User: How can a small binder cover a site that combines charged helices with a greasy loop of valine and prolines? The target is an HxlR family transcriptional regulator.

Target sequence: MQPSHAEMTNDTSINDAVNPETSSAESLDDAAFDHPCPIRDVLDRIGDRWSLLILEALAQKTLRFNELHRHIDDISRQMLSRTLKRLEADGFIHRTIYAEVPPRVEYTLTPLGHSFLQPMQLLIQWADKNHAEICRSRRQARQRDA

Starting minibinder: SRMERWLRRMRRKYPDDELMEVNLKFIAAEYRRLSDSSGRLTPAGRRELLRQARAAAKALPGADFEEMIEAVRND

In silico complex, binder last:
Amino acid sequence: MQPSHAEMTNDTSINDAVNPETSSAESLDDAAFDHPCPIRDVLDRIGDRWSLLILEALAQKTLRFNELHRHIDDISRQMLSRTLKRLEADGFIHRTIYAEVPPRVEYTLTPLGHSFLQPMQLLIQWADKNHAEICRSRRQARQRDA
Amino acid sequence: SRMERWLRRMRRKYPDDELMEVNLKFIAAEYRRLSDSSGRLTPAGRRELLRQARAAAKALPGADFEEMIEAVRND
Repeated sequence: MQPSHAEMTNDTSINDAVNPETSSAESLDDAAFDHPCPIRDVLDRIGDRWSLLILEALAQKTLRFNELHRHIDDISRQMLSRTLKRLEADGFIHRTIYAEVPPRVEYTLTPLGHSFLQPMQLLIQWADKNHAEICRSRRQARQRDA
Repeated sequence: SRMERWLRRMRRKYPDDELMEVNLKFIAAEYRRLSDSSGRLTPAGRRELLRQARAAAKALPGADFEEMIEAVRND
């Protein structure tokens, strides 16, 4: 028998129970229950327009909800709320509620959130540097197809 | 009660609003804590809940706390 190569093990491969609120009708989320690979899972969860910007803002310090909202001035309150809930559920941030009047809500990065900063900031810096070139290419492609 | 109806209406009007959700949950807990065994606010409880409602109104513009304040004042 020939020796086999070391097989990549899925070290975080416990599927969560199906979310009761999200029925499978009309949803493409059925693919997410097939135990996707780690990078696809991460991209599905933080690949939106807002997640990395929120994590970058929190890299500097703990922020309140309204401070985050001002920092990312084109996000709606509803979208900020949904994104913060998702980031907390996935363990990137921690919400602290202080029982003041009115309650004070603060957000900070978890150790997992901090560990993501380096690859995240490299991606953000690359995007900032190359965005104009990408936009020019896209505009030229639209003009050729018009 | 009028308070419970107000809380339900606000949760429907502002879905997925983190700061609103936190404040409404806090107000609901305070209403229960400041009520006697019959579910009515004590006189001191009414005064405290009015103070909290006014503070929340300053922090959450756009929510209809005027109705809440009236419900607290008249019960």

Advisor: Charged groups generally need water or polar partners, while nonpolar surfaces favor snug burial. The starting binder offers acidic residues to the target's R77, R82, K85 and R95, and hydrophobic ones to its F65, I97, V105 and V101–P103 loop. Every structure and binding outcome here comes from computational prediction, not measurement. Each candidate is compared with the parent, the best design so far.

User: What do the binder edits E18->I in helix 2 and L60->W in a loop do?

Advisor: Predicted binding is much weaker. In the parent, E18 forms a salt bridge with the target's R95 and a hydrogen bond with its Y107, while L60 only grazes its R77. Isoleucine cannot make those polar bonds, but the candidate has no reliable placement, and either edit could be responsible.

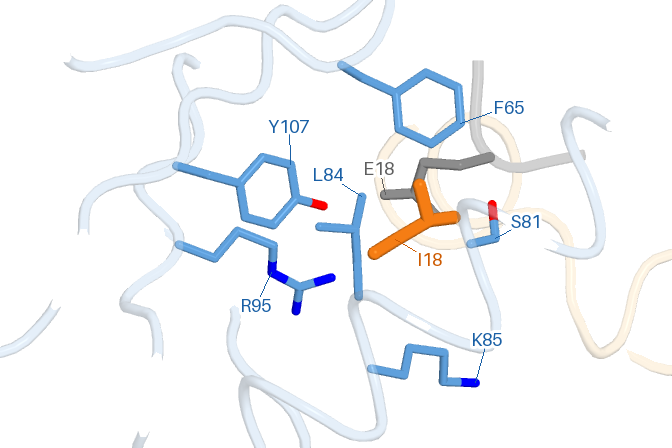
E18->I is shown near target F65, R95 and Y107, with the old side chain gray, the new one orange and target residues blue. Only one of the repeated predictions is pictured each time, with dashes for its possible hydrogen bonds; the text counts only contacts that most of the models share.

User: And E18->Q with F26->L, both in helix 2?

Advisor: The predicted effect is strongly negative, leaving the binding mode uncertain. Glutamine removes the charge facing target R95, and leucine replaces a ring resting on target V101 and P103. Their effects cannot be separated.

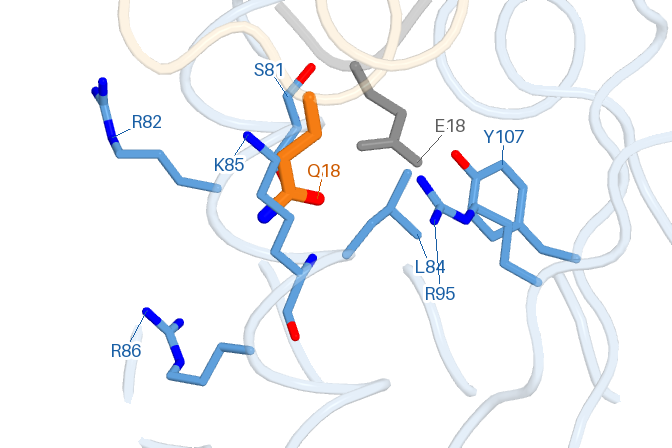
E18->Q is overlaid on the parent's pose near target K85, R95 and Y107.

User: What about N23->P in helix 2 with L60->T?

Advisor: Binding is predicted to be far weaker, with no dependable arrangement. Both original residues only brush the target, N23 at P102 and P103. Proline may disrupt the helix, though threonine could also contribute.

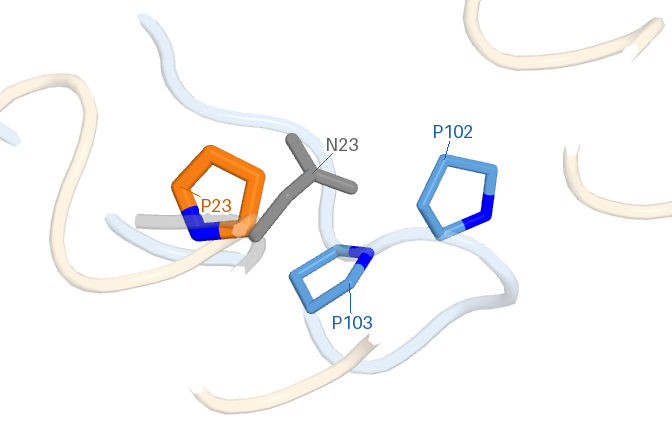
N23->P appears beside target P102 and P103.

User: How does F26->K fare with A55->W in helix 3?

Advisor: It has a large negative predicted effect. F26 and A55 both lie against target V101. A charge or a bulky ring might fit poorly there, but the complex is too uncertain to tell.

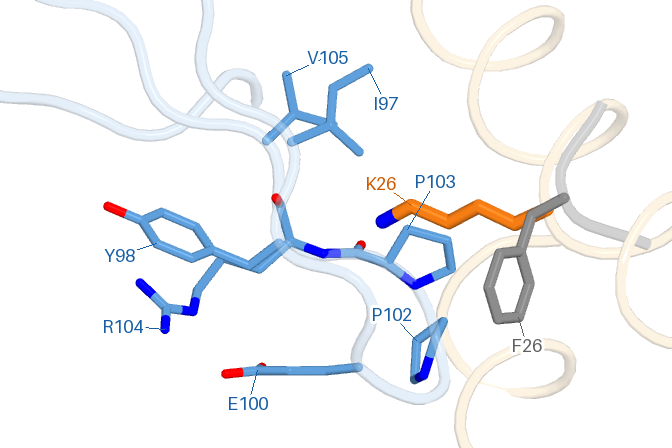
F26->K is overlaid on the parent's pose near target I97, P102 and P103.

User: What happens with D17->M, in the loop before helix 2?

Advisor: Predicted binding becomes much weaker, and no clear placement emerges. D17 pairs with target R77. Neutral methionine cannot keep that salt bridge, which probably helps position the binder.

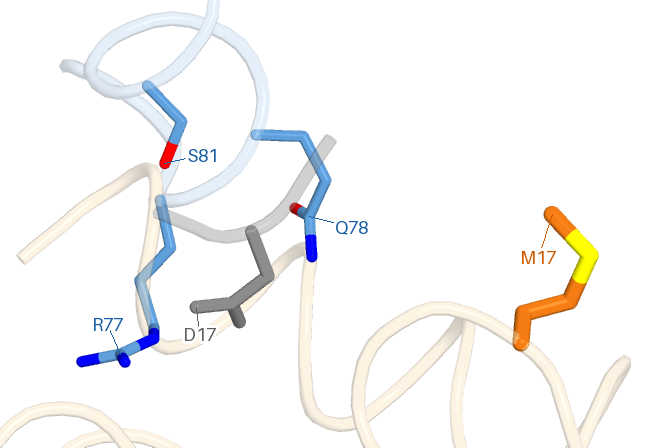
D17->M is overlaid on the parent's pose by target R77, Q78 and S81.

User: And E18->K alone?

Advisor: The computed effect is strongly negative. The new contacts are unresolved, but a positive charge replaces the partner of target R95, so repulsion from that arginine and nearby K85 is plausible.

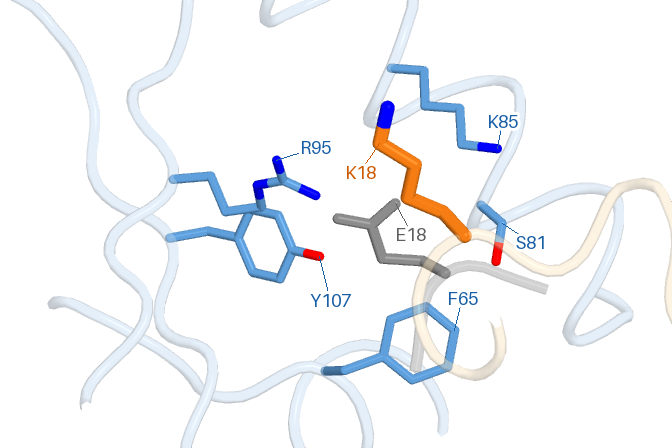
E18->K is overlaid on the parent's pose among target F65, K85 and R95.

User: What of E21->W in helix 2 with A55->I?

Advisor: Much weaker binding is predicted, without a trustworthy geometry. Tryptophan cannot preserve E21's salt bridge to target K85, and isoleucine adds branching beside target V101. Either might account for the loss.

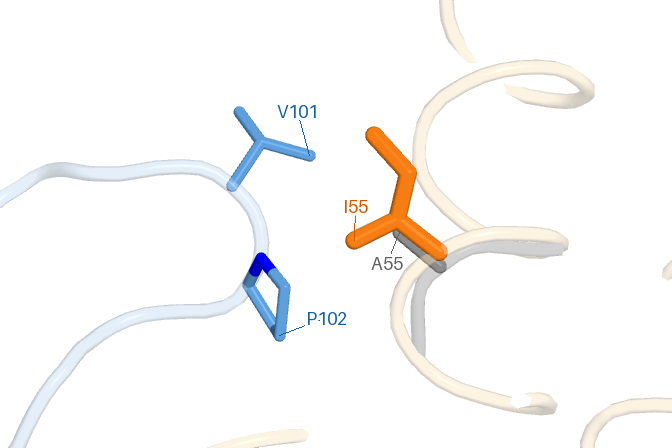
A55->I is overlaid on the parent's pose next to target V101 and P102.

User: How about L19->M in helix 2 with A55->R?

Advisor: This pair makes predicted binding far weaker and the placement doubtful. In the parent, L19 meets target F65 and A55 meets target V101. A more flexible chain or a long charged one may suit these nonpolar contacts less well.

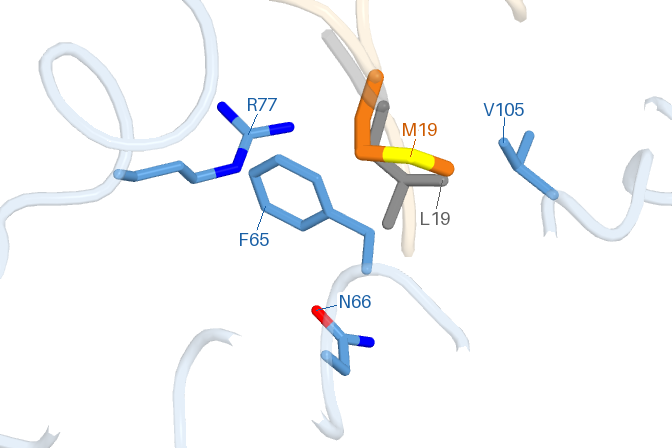
L19->M is shown with target F65, N66, R77 and V105.

User: And Q52->F with A55->W, both in helix 3?

Advisor: The predicted effect is large and negative. Both original residues touch target V101. Two aromatic side chains might crowd it, although there is no reliable structure to confirm this.

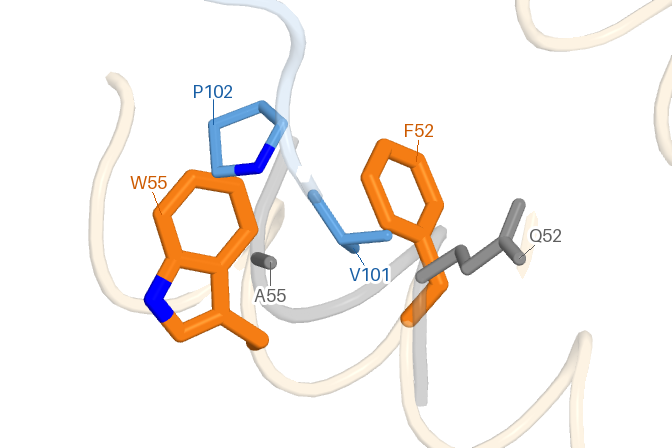
Q52->F and A55->W are overlaid on the parent's pose beside target V101 and P102.

User: What does P15->R do in the loop before helix 2?

Advisor: Predicted binding is stronger, and this candidate becomes the parent. P15 skims target Q78, whereas arginine has no persistent target contact. Elsewhere, binder D16 gains contact with target Q78, and binder A59 with target P102. The benefit may be indirect, perhaps through a freer loop.

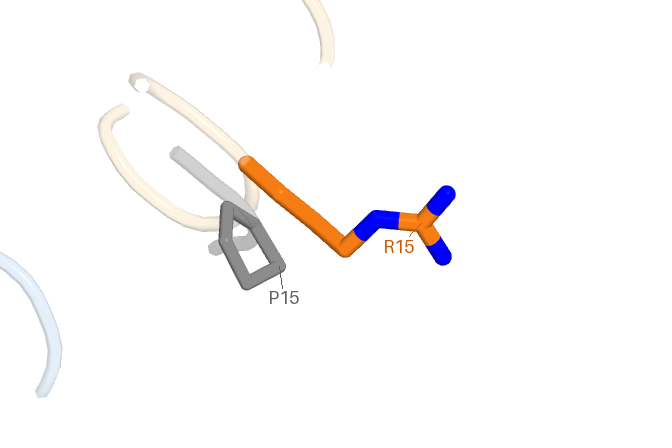
P15->R is shown with no target residue close enough to draw.

User: From that parent, what about D17->L with A55->L?

Advisor: Modelled binding is far weaker, with no settled pose. Losing the salt bridge to target R77 would fit the D17->M result, but added bulk beside target V101 may also matter.

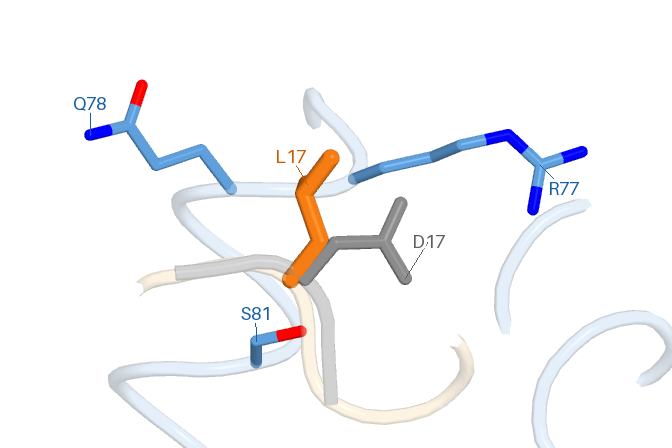
D17->L appears near target R77, Q78 and S81.

User: And D64->E in helix 4?

Advisor: Its predicted effect is negative. The edit lengthens the side chain and keeps its charge. Neither version holds a target contact, so the contacts do not explain the result.

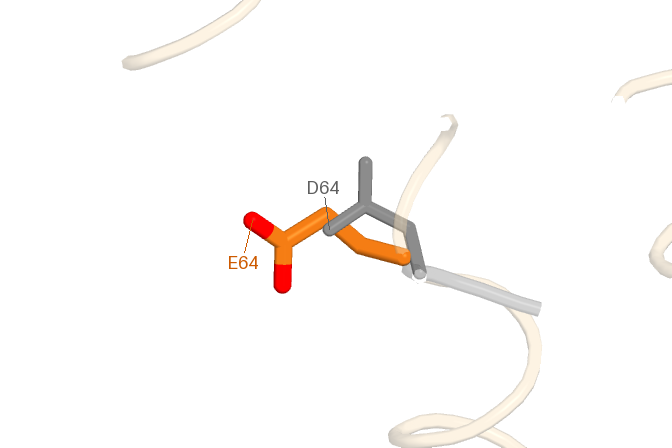
D64->E is shown without any target residue in drawing range.

User: How does A56->F in helix 3 fare?

Advisor: It gives stronger predicted binding and joins R15 in the parent. Alanine scarcely reaches target P102, while phenylalanine spreads across V101, P102 and P103. The gain likely comes from burying this nonpolar loop, since aromatic rings pack well against prolines.

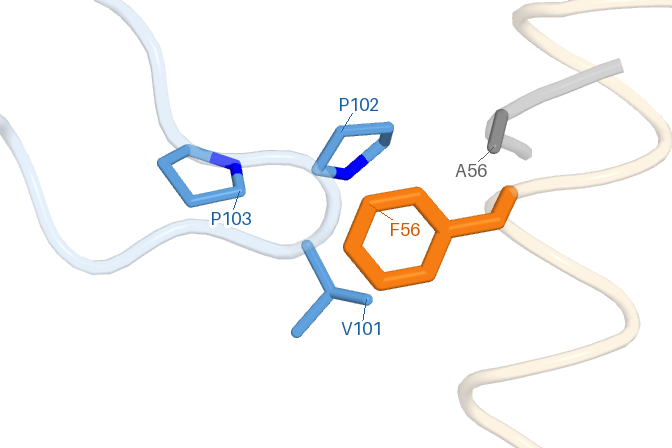
A56->F is shown with target V101, P102 and P103.

User: What about R51->K in the same helix?

Advisor: Predicted binding is essentially unchanged, so the parent keeps R51. Arginine only grazes target V101, and lysine keeps the charge without a lasting contact. Little seems to be at stake in this swap.

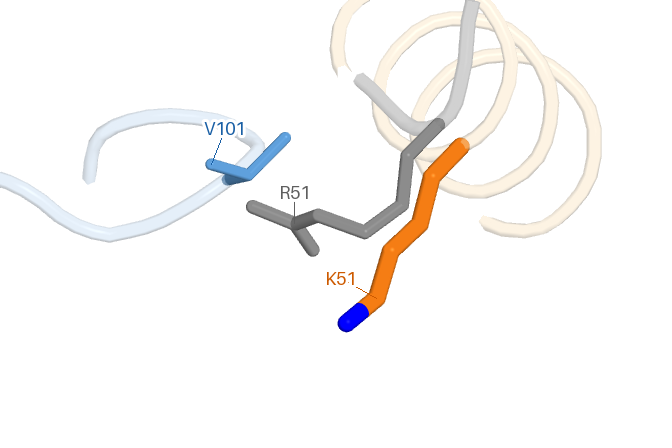
R51->K appears near target V101.

User: And F56->P?

Advisor: The predicted effect is sharply negative, and the binder has no credible placement. Proline removes the ring covering target V101 to P103 and lacks the backbone hydrogen that helices use for bonding. Both changes probably hurt.

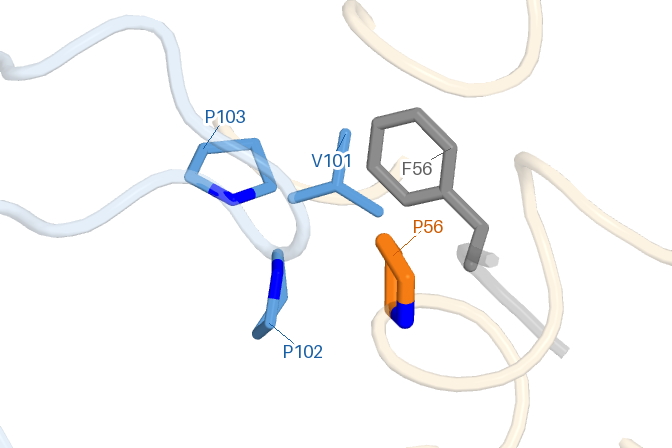
F56->P is shown beside target V101, P102 and P103.

User: What does E18->L do?

Advisor: The predicted effect is about neutral, and E18 stays. Leucine loses the bonds to target R95 and Y107, but keeps a backbone hydrogen bond to target S81 and lies against S81 and K85. The salt bridge therefore seems dispensable in this parent, perhaps because packing compensates. Earlier edits here had a different parent, which limits comparison.

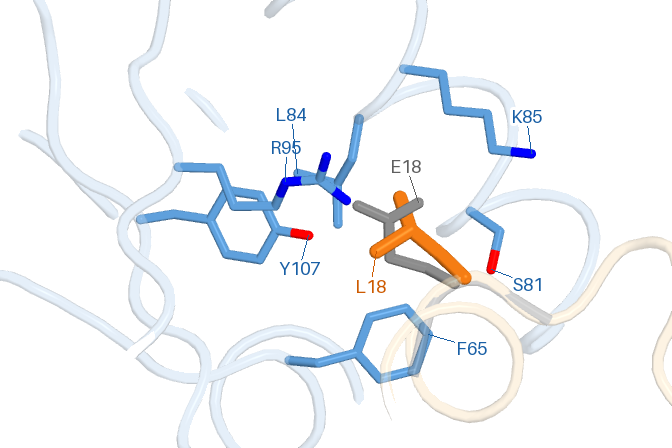
E18->L appears among target S81, K85, R95 and Y107.

User: And E18->F?

Advisor: Predicted binding is weaker. The ring touches a broader patch, including target L84, E88 and Y107, but binder D17 and E21 lose their salt bridges to target R77 and K85. Accommodating its bulk may pull those pairs apart.

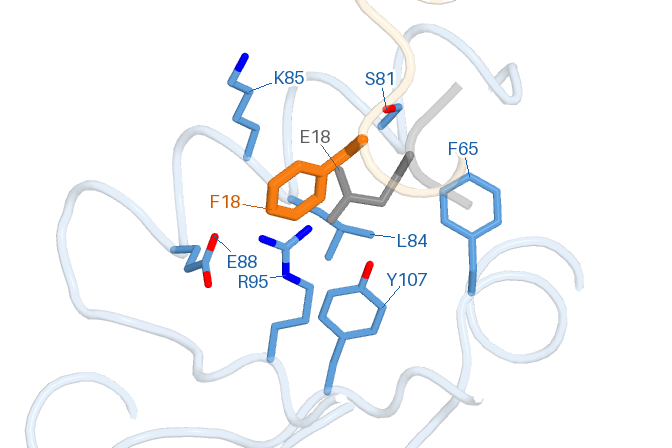
E18->F is shown with target L84, K85, E88, R95 and Y107.

User: What happens with V22->D in helix 2?

Advisor: Far weaker binding is expected. V22 nestles against target I97, P103 and V105. Aspartate's position is uncertain, but burying a charge in that greasy patch would likely be costly.

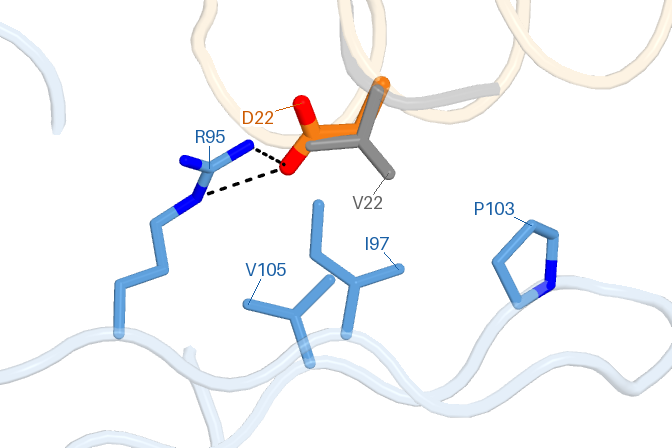
V22->D appears near target R95, I97, P103 and V105.

User: How about N23->Y in helix 2 with A59->E in helix 3?

Advisor: The predicted effect is positive, and both edits are kept. Tyrosine rests on target P102 and P103, which asparagine hardly reaches, while glutamate retains alanine's contact with P102. Added aromatic packing is a plausible cause, though neither edit is tested alone.

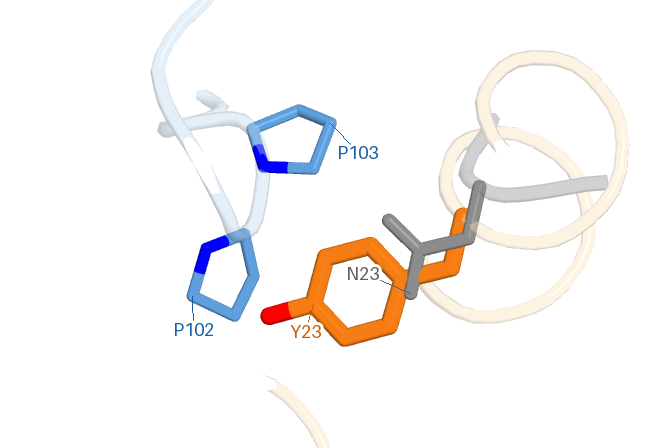
N23->Y is shown beside target P102 and P103.

User: Which design is best overall?

Advisor: The one carrying P15->R, N23->Y, A56->F and A59->E, whose predicted binding is much stronger than the starting design's, with a confidently modelled interface.

Final sequence: SRMERWLRRMRRKYRDDELMEVYLKFIAAEYRRLSDSSGRLTPAGRRELLRQARAFAKELPGADFEEMIEAVRND

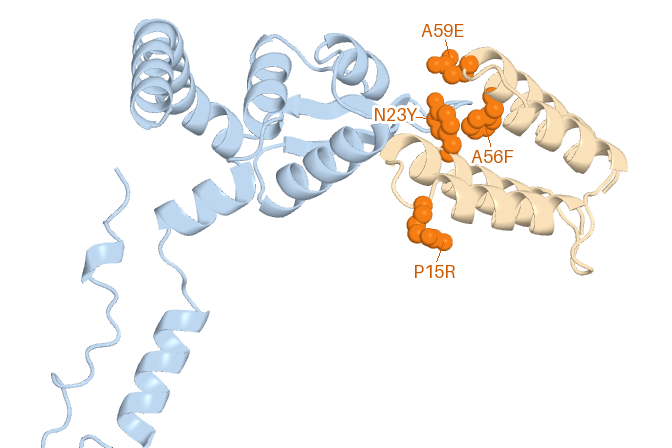
The final complex shows the target in pale blue, the binder in pale orange and the side chains changed from the start as orange spheres.

User: What does this target want from a binder?

Advisor: The predictions favor aromatic cover for the target's V101–P103 loop, supplied by binder F26, Y23 and, with the clearest evidence, F56. Alongside, nonpolar binder L19 and V22 cover target F65, I97 and V105. Acidic binder D17, E18 and E21 pair with target R77, R95 and K85, respectively, although leucine can serve at 18 in a later parent. Arginine is favored over proline at binder position 15, apparently indirectly.

In the binder, the predictions argue against removing the acid at 17, placing lysine or phenylalanine at 18, putting a charge at 22, or introducing proline into the contacting helices. Keeping A55 small looks prudent, though every enlargement there comes with another edit.